User: The target is a chromosomal replication initiator DnaA C-terminal domain-containing protein from a Flavobacteriaceae bacterium.

Target sequence: MTNNLYLNVGYLNDKDGKAQQEMTQKKALAITKERVKLMGYNWNELKSAKRHRHLTDMRKVVCSYLYDNRWTFPQIGKLLKMDHSSAIYHRRTFNELLQTDDQIQTLWLQFKNIQ

Starting minibinder: QKKSKEEAEKLLKSLSLQQLAALFRILLFMIDTGEDFEEAIANDPNFAKSKISKEQLKKLAEAAKSQGPKEFFRIVQQEIIKKIKEYIDSNSSQ

Co-folded model of the target and the binder:
Amino acid sequence: MTNNLYLNVGYLNDKDGKAQQEMTQKKALAITKERVKLMGYNWNELKSAKRHRHLTDMRKVVCSYLYDNRWTFPQIGKLLKMDHSSAIYHRRTFNELLQTDDQIQTLWLQFKNIQ
Amino acid sequence: QKKSKEEAEKLLKSLSLQQLAALFRILLFMIDTGEDFEEAIANDPNFAKSKISKEQLKKLAEAAKSQGPKEFFRIVQQEIIKKIKEYIDSNSSQ
């Protein structure tokens, strides 16, 4: 089997682009885990089935941040142990609450500025 | 009383942004569950990492009881916003 130079060049370019996307996603996850830890949250509780508002509010922050950093909703859902329709709902609800809700506004302000 | 509120604000002003964030999470947990301040702290393994001293915790608990949970929550929230604004202003103004 002989490899074509054009096929090798094309494959390398696709591989580099995918590697950059994965690096961006990995960096965003690391930042997210560190910031929620600094804010006093337990990552495993965020992935749990617990429905307390302080956890669901932080899940909204995490869904929105990761989505803004190249994560897809199915990927976010797998990460947080929810289906992707729930991740979509959390993103949309975050955008609505950010305009009117003091708690979400304070959490987002902290998340953006902690450290 | 206004004196009690001012004492709480002075104590909160001495806390770091990370310490205020950990405190804010505890207050949200209290609102969600109905637990008092001491129970919420005892049940939160991550709060110990905040490095808030036992003396500071006692004063915070007294302030929370004196002000009531809703007013104390508002005071903490105001200090968080103020401290973040000061951080942003000090890093961007010339």

Advisor: All structures and effects on binding described here come from a model's predictions, and none is measured.

User: Binder Asp32 lies against target His52 and Arg53, hydrogen-bonding to the Arg53 backbone and to both the backbone and side chain of His54. What does Asp32Glu do?

Advisor: It is predicted to be neutral, so the starting sequence remains the working design. The longer glutamate keeps the contacts with target His52 and Arg53 but gives up the bonds to His54, which suggests those are dispensable.

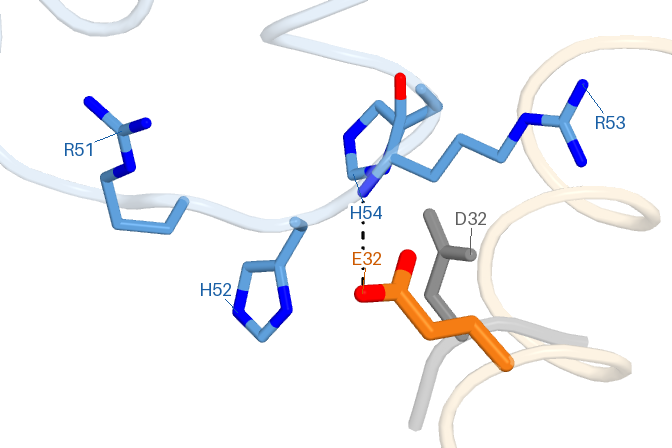
Asp32Glu beside target His52, Arg53 and His54, with the old side chain gray, the new one orange and target residues blue. Dashes in these pictures mark polar contacts in a single prediction; only those that persist from model to model count as bonds in the text.

User: Binder Ala21 rests on target Met39, and Phe29 on target His54. How about Ala21Asp with Phe29Lys?

Advisor: The modelled interface deteriorates, and the pair is dropped. The binder sits differently, with Asp21 hydrogen-bonding to target Thr106 and Lys29 finding no stable partner. A charge beside the nonpolar methionine or the loss of the aromatic ring could be responsible.

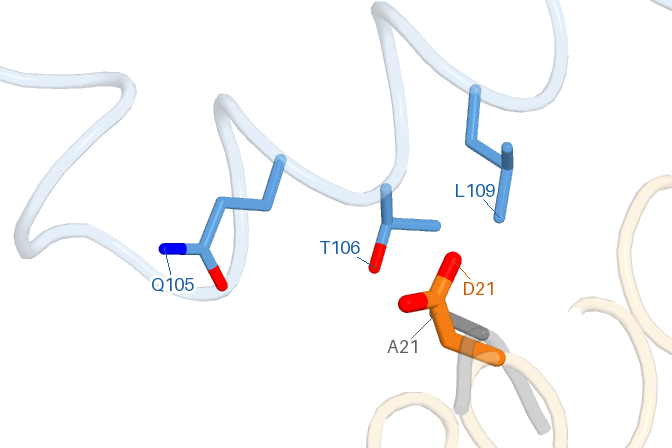
Ala21Asp near target Gln105, Thr106 and Leu109, with the old binder laid onto the new pose.

User: Binder Leu20 only grazes target Gln110. What happens with Leu20Ile?

Advisor: The substitution is predicted to be neutral and is not kept. Isoleucine is similarly hydrophobic and stays just as peripheral.

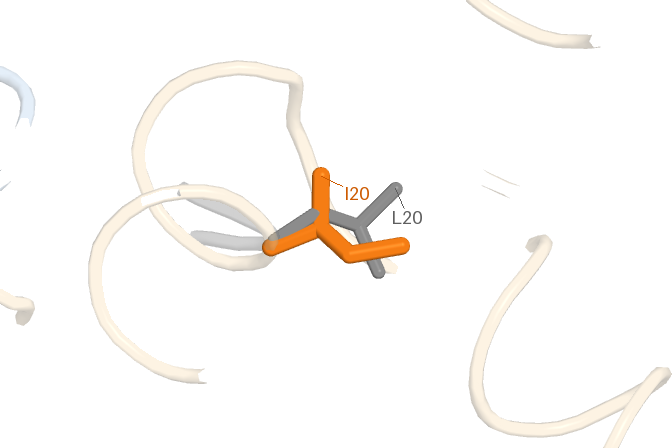
Leu20Ile, with no target residue close enough to be drawn.

User: Binder Arg25 lies along target Gly40 and Tyr41 and hydrogen-bonds to the Gly40 backbone, while Asn46 brushes target Gly40 and Asn42. What about Arg25Val with Asn46Ile?

Advisor: This mutant is computed to be strongly unfavorable and is discarded. The model cannot place it reliably, so there are no new contacts to read. Both substitutions put branched hydrocarbons beside a target loop whose backbone offers hydrogen bonds, a plausible mismatch, though their effects cannot be separated.

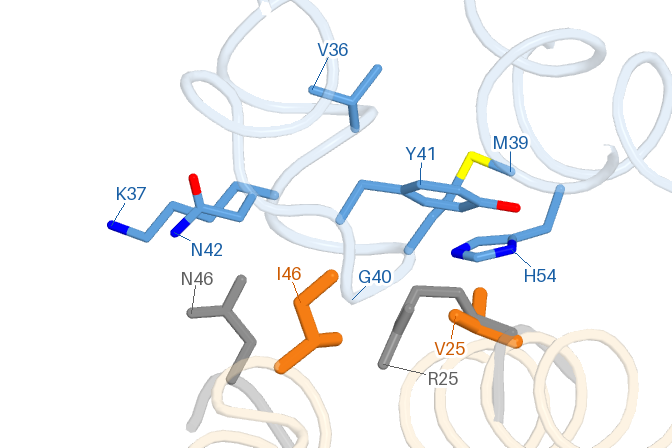
Arg25Val and Asn46Ile, laid onto the earlier pose, near target Gly40, Tyr41 and Asn42.

User: Binder Ala22 has only a faint contact with target Met39. How does Ala22His fare?

Advisor: The modelled interface improves, and this becomes the working design. His22 settles against target Gly40. Binder Arg25 gains a hydrogen bond to the target's Met39 backbone, and Asn46 gains one to the Gly40 backbone, although Asp32 loses its bond to the His54 backbone. Glycine has no side chain, so it probably leaves room for the ring to lie against the loop and steady the neighboring bonds.

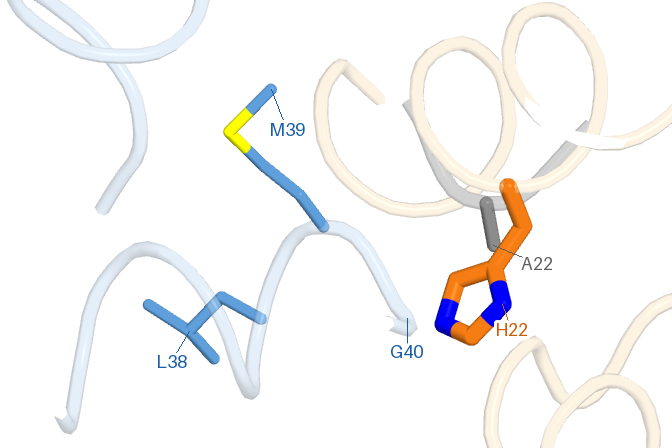
Ala22His beside target Leu38, Met39 and Gly40.

User: Binder Leu28 sits against target His54 and Gln103, and Tyr87 touches and hydrogen-bonds to target Gln115. What do Leu28Ser and Tyr87Gln do together?

Advisor: They are predicted to be beneficial, and both join His22 in the working design. Ser28 only skims target Arg53, His54 and Gln103, and Gln87 only skims Asn113 and Gln115. Binder Gln77 also loses a bond to the target's Asp102 backbone, and Ile81 and Ile84 shed some packing. The contacts do not explain the gain, and neither substitution can claim it alone.

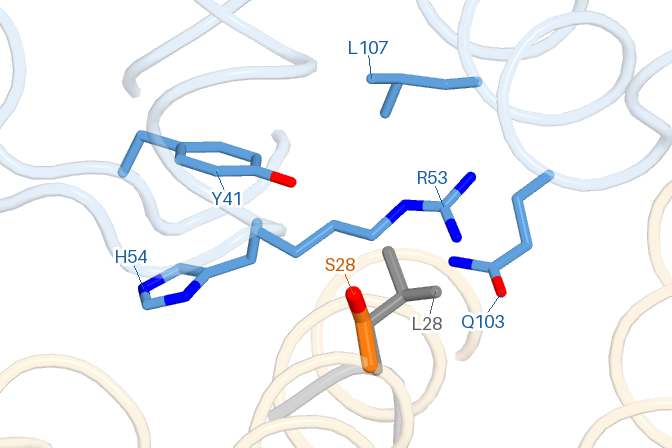
Leu28Ser near target Arg53, His54 and Gln103.

User: Binder Ala21 still meets target Met39, and Phe73 leans on target Gln103. What about Ala21Leu with Phe73Leu?

Advisor: The modelled interface deteriorates sharply, leaving no dependable binding arrangement, and the mutant is set aside. Leucine may be too bulky where alanine fits against the methionine, or may replace the flat phenyl ring poorly. Either or both could matter.

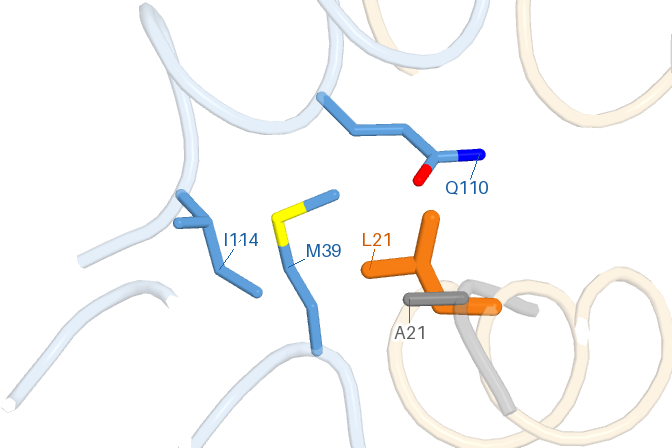
Ala21Leu near target Met39, Gln110 and Ile114.

User: Binder Gln77 touches target Thr106 and hydrogen-bonds to it. What does Gln77Lys do?

Advisor: Its predicted effect is neutral, so Gln77 stays. Lysine remains against target Thr106 and forms a salt bridge with Asp102, but loses the hydrogen bond. One polar interaction seems to substitute for the other.

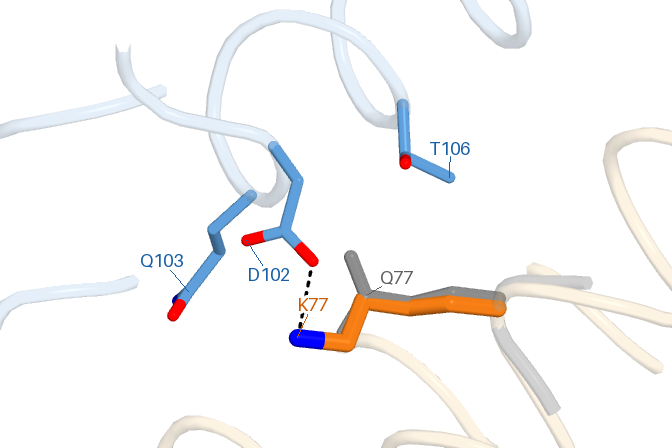
Gln77Lys beside target Asp102, Gln103 and Thr106.

User: And Phe73Arg alone, replacing the binder ring that rests on target Gln103?

Advisor: That is computed to be unfavorable, and Phe73 is retained. Arginine still reaches target Gln103, and binder Asp32 regains bonds to target His54. However, binder Phe24 loses contact with target Gln103 and Gln110, and Gln18 loses its bond to the target's Gln115 backbone. The phenyl ring may support the surrounding packing better than a flexible, charged chain does.

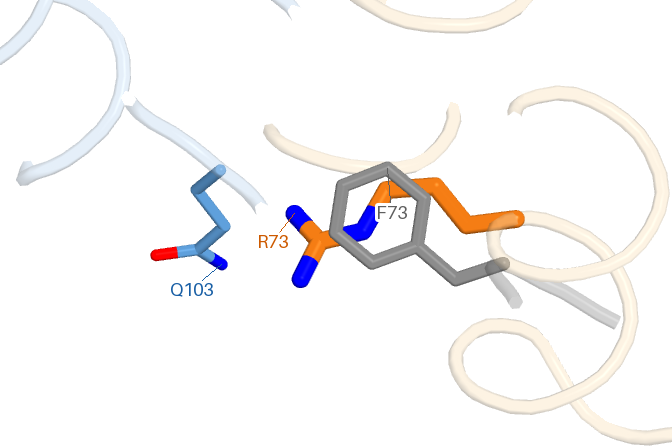
Phe73Arg beside target Gln103.

User: Binder Arg25 now bonds to the backbone of target Met39 and Gly40 and lies against Gly40, Tyr41 and His54. Binder Gln87 brushes target Asn113 and Gln115. How does Arg25Ile with Gln87Tyr fare?

Advisor: The pair is predicted to be strongly deleterious and is dropped. No trustworthy placement emerges. Earlier designs dock with Tyr87, so suspicion falls on Arg25Ile, although it is not isolated. Like valine, isoleucine has neither arginine's reach nor side-chain donors for the loop's carbonyl oxygens.

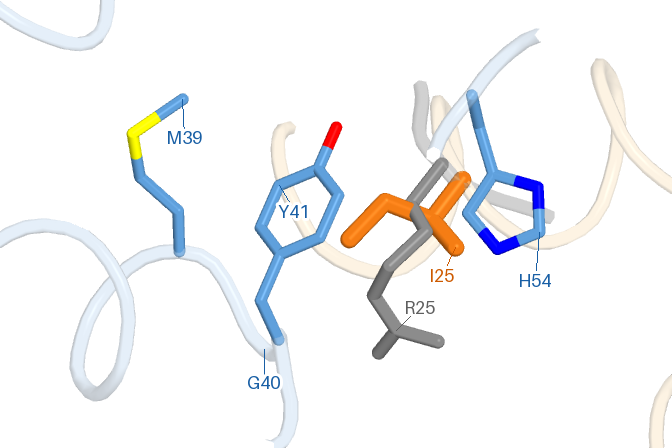
Arg25Ile near target Met39, Gly40, Tyr41 and His54.

User: Binder Ile80 nestles against target Thr106 and Gln110. What happens with Ile80Met?

Advisor: The modelled interface deteriorates, so isoleucine stays. Methionine keeps target Gln110 but loses Thr106, and new contacts from binder Leu17 and Gln77 do not compensate. The longer side chain may fit poorly against this target helix.

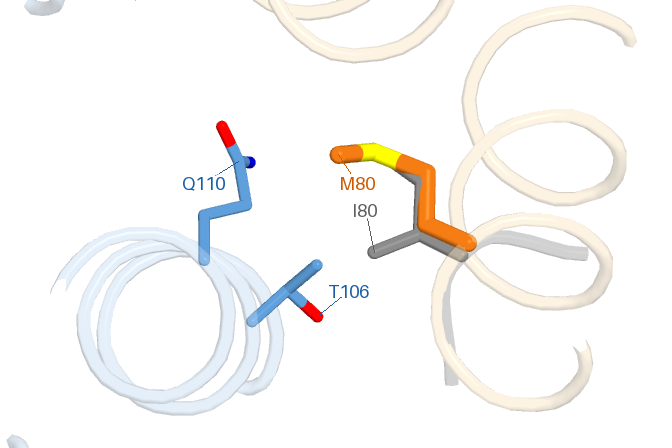
Ile80Met beside target Thr106 and Gln110.

User: What about Gln77Lys with Ile80Thr, where both original binder residues touch target Thr106 and Ile80 also meets Gln110?

Advisor: This combination is predicted to be neutral and is not adopted. Lys77 again pairs with target Asp102, and Thr80 touches both Thr106 and Gln110. Threonine branches close to the backbone as isoleucine does, so a compact shape may matter more here than hydrophobicity.

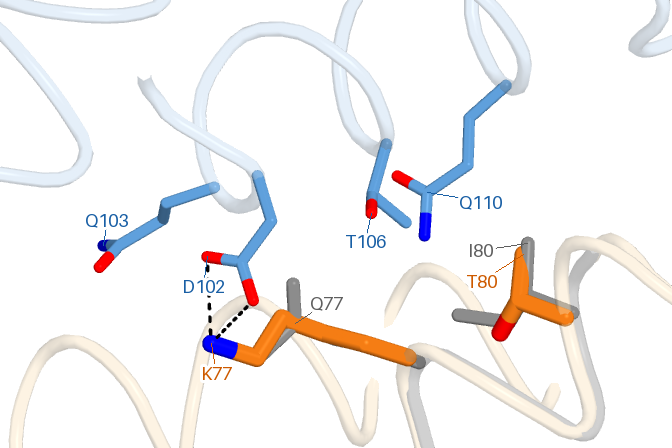
Gln77Lys and Ile80Thr beside target Asp102, Thr106 and Gln110.

User: Binder Asp32 now contacts target Arg53 and bonds to its backbone, while Ile80 still meets target Thr106 and Gln110. What do Asp32Tyr and Ile80Ser do?

Advisor: The modelled interface holds about level, and the working design is unchanged. Tyr32 lies against target His52 and Arg53 without the backbone bond. Ser80 loses target Thr106 but hydrogen-bonds to Gln110, which may offset that loss. Both positions appear adaptable, though opposing effects could be cancelling.

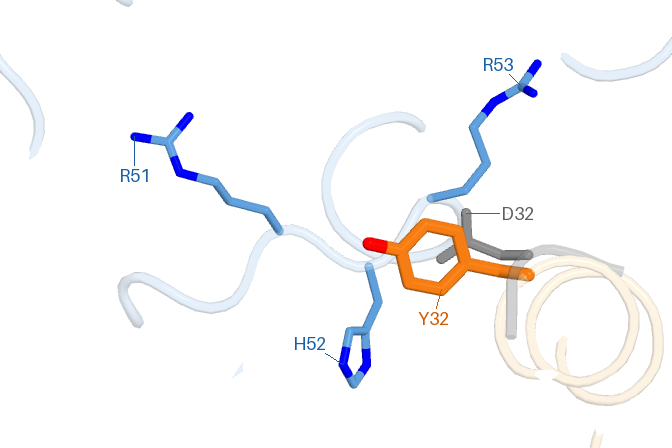
Asp32Tyr beside target Arg51, His52 and Arg53.

User: Binder Ile84 rests on target Leu109 and Asn113. How about Ile84Val?

Advisor: The prediction is neutral, and Ile84 remains. Valine keeps both contacts, while binder Leu17 and Ile81 pick up some packing nearby. The extra carbon of isoleucine seems unnecessary.

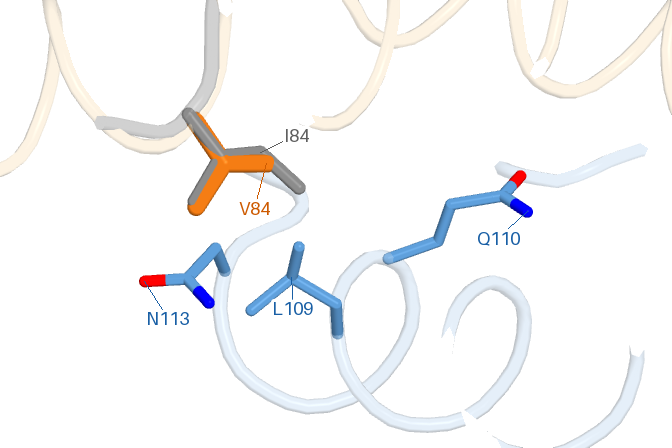
Ile84Val beside target Leu109, Gln110 and Asn113.

User: Binder Gln18 touches target Leu38 and Ile114 and bonds to the Gln115 backbone. Binder Phe24 spans target Gln103, Thr106, Leu107 and Gln110. What about Gln18Val with Phe24Leu?

Advisor: Together they are computed to be unfavorable, and neither is kept. Val18 preserves the packing but loses the hydrogen bond. Leu24 only grazes target Thr106 and Gln110, and binder Ile80 slips off Thr106. Losing the ring's broad coverage is a plausible cause, but the valine may contribute too.

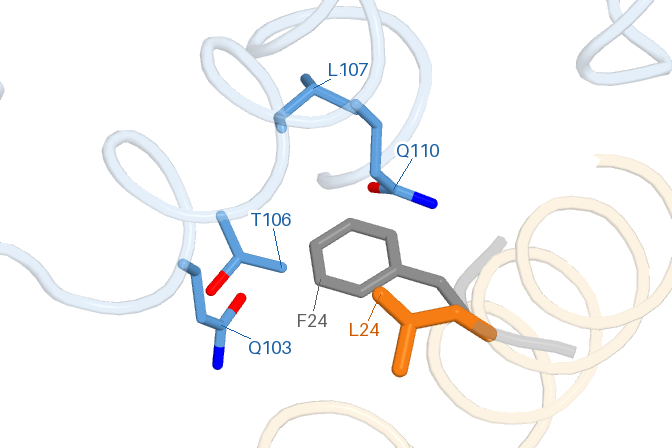
Phe24Leu near target Gln103, Thr106, Leu107 and Gln110.

User: Binder Gln1 has no lasting target contact, and Gln77 bonds to target Thr106. How does Gln1Ser with Gln77Lys fare?

Advisor: The mutant is predicted to be neutral and is not carried forward. Ser1 is equally uninvolved, and Lys77 makes its salt bridge with target Asp102, much as it does alone.

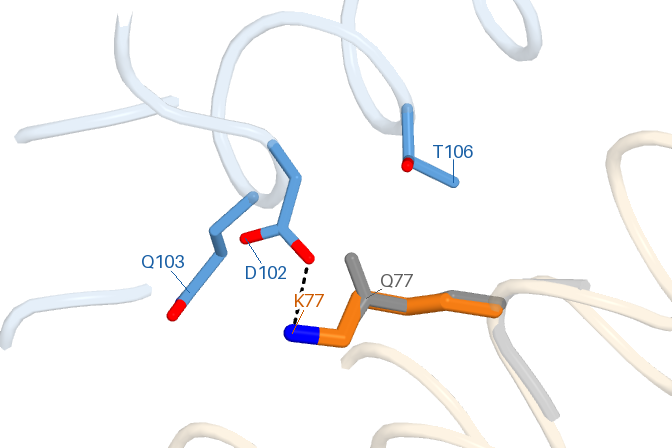
Gln77Lys beside target Asp102, Gln103 and Thr106.

User: Ser53 sits in a binder loop with no stable target partner. What does Ser53Thr do?

Advisor: The modelled interface is essentially unchanged, and serine stays. Threonine finds no partner either, so its added methyl group probably has little to act on.

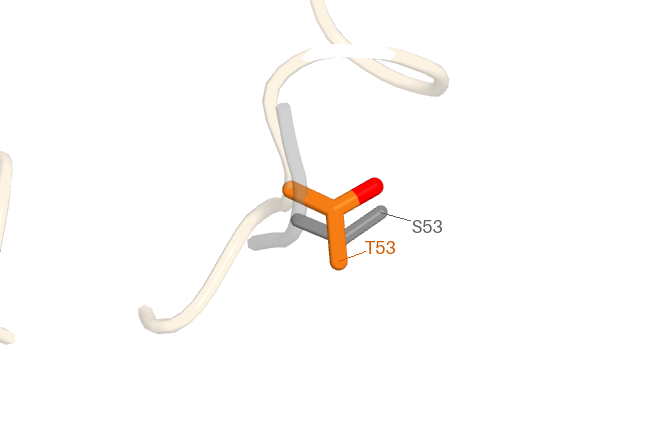
Ser53Thr, with no target residue near enough to be drawn.

User: Binder Ala21 lies on target Met39, and Asp32 touches and bonds to target Arg53. What happens with Ala21Pro and Asp32Asn?

Advisor: The pair is predicted to be deleterious and is left out. Pro21 touches target Met39 and Gln110, while Asn32 stays on Arg53 without the backbone bond. Binder Gln18 loses its hold on target Leu38, Ile114 and Gln115. Proline lacks the backbone NH that a helix uses, so it may distort this stretch, though the asparagine cannot be ruled out.

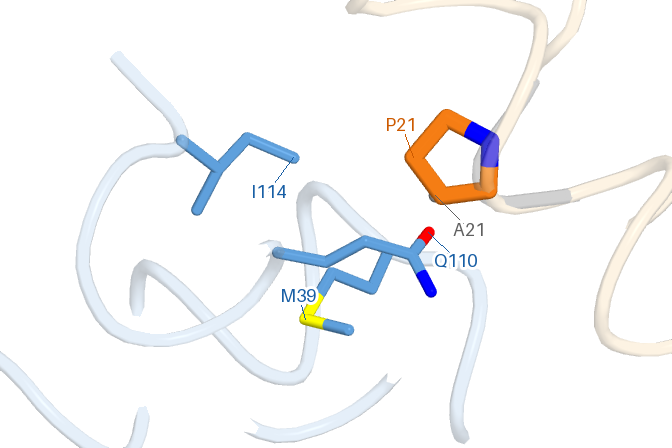
Ala21Pro near target Met39, Gln110 and Ile114.

User: Binder Ile88 just reaches target Asn113. What about Ile88Lys?

Advisor: It is predicted to be neutral, so the working design stands. Lysine makes the same glancing contact, suggesting that this edge position can accept a charge.

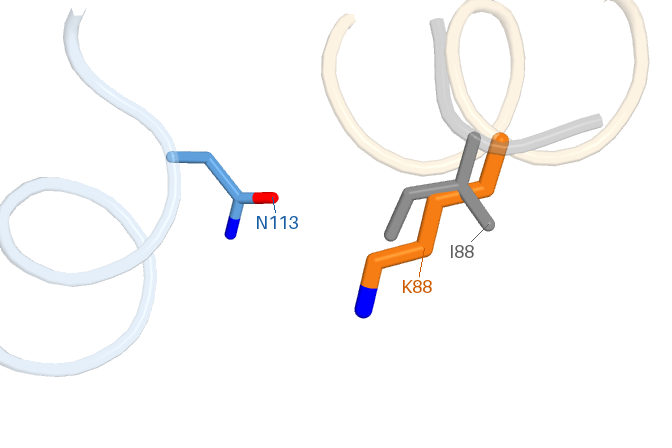
Ile88Lys near target Asn113.

User: Which design is best overall?

Advisor: The one carrying Ala22His, Leu28Ser and Tyr87Gln. Its interface is confidently modelled and is computed to be far more favorable than the starting one.

Final sequence: QKKSKEEAEKLLKSLSLQQLAHLFRILSFMIDTGEDFEEAIANDPNFAKSKISKEQLKKLAEAAKSQGPKEFFRIVQQEIIKKIKEQIDSNSSQ

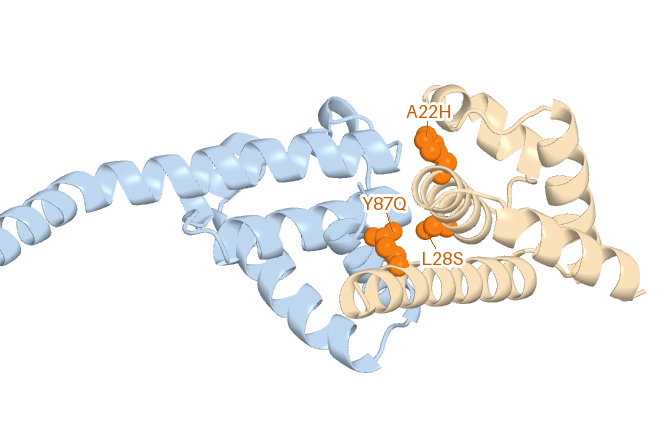
The final complex, with the target pale blue, the binder pale orange and the side chains that differ from the start as orange spheres.

User: What does this target want from a binder?

Advisor: The predictions favor covering the target's Met39 to Tyr41 stretch and bonding to its backbone. That means a long hydrogen-bond donor like arginine at binder position 25, histidine at 22 against target Gly40, and a small alanine at 21 against Met39. Binder Gln18 and Asn46 add backbone bonds nearby.

Along the target helix from Gln103 to Asn113, the predictions favor aromatic rings at binder positions 24 and 73, a compact residue at 80, and isoleucine or valine at 84. Glutamine and lysine serve about equally at 77. Near target His52 to His54, binder Phe29 supplies another ring, while position 32 appears flexible. Ser28 and Gln87 are favored as a pair, for reasons the contacts leave unclear.

The clearest things to avoid are arginine at binder position 73 and methionine at 80, each unfavorable alone. Branched hydrocarbons at 25 and 46, aspartate, leucine or proline at 21, and loss of the ring at 24 or 29 also look risky, though that evidence comes only from paired substitutions. The changes at peripheral binder positions 1, 20, 53 and 88 make little predicted difference.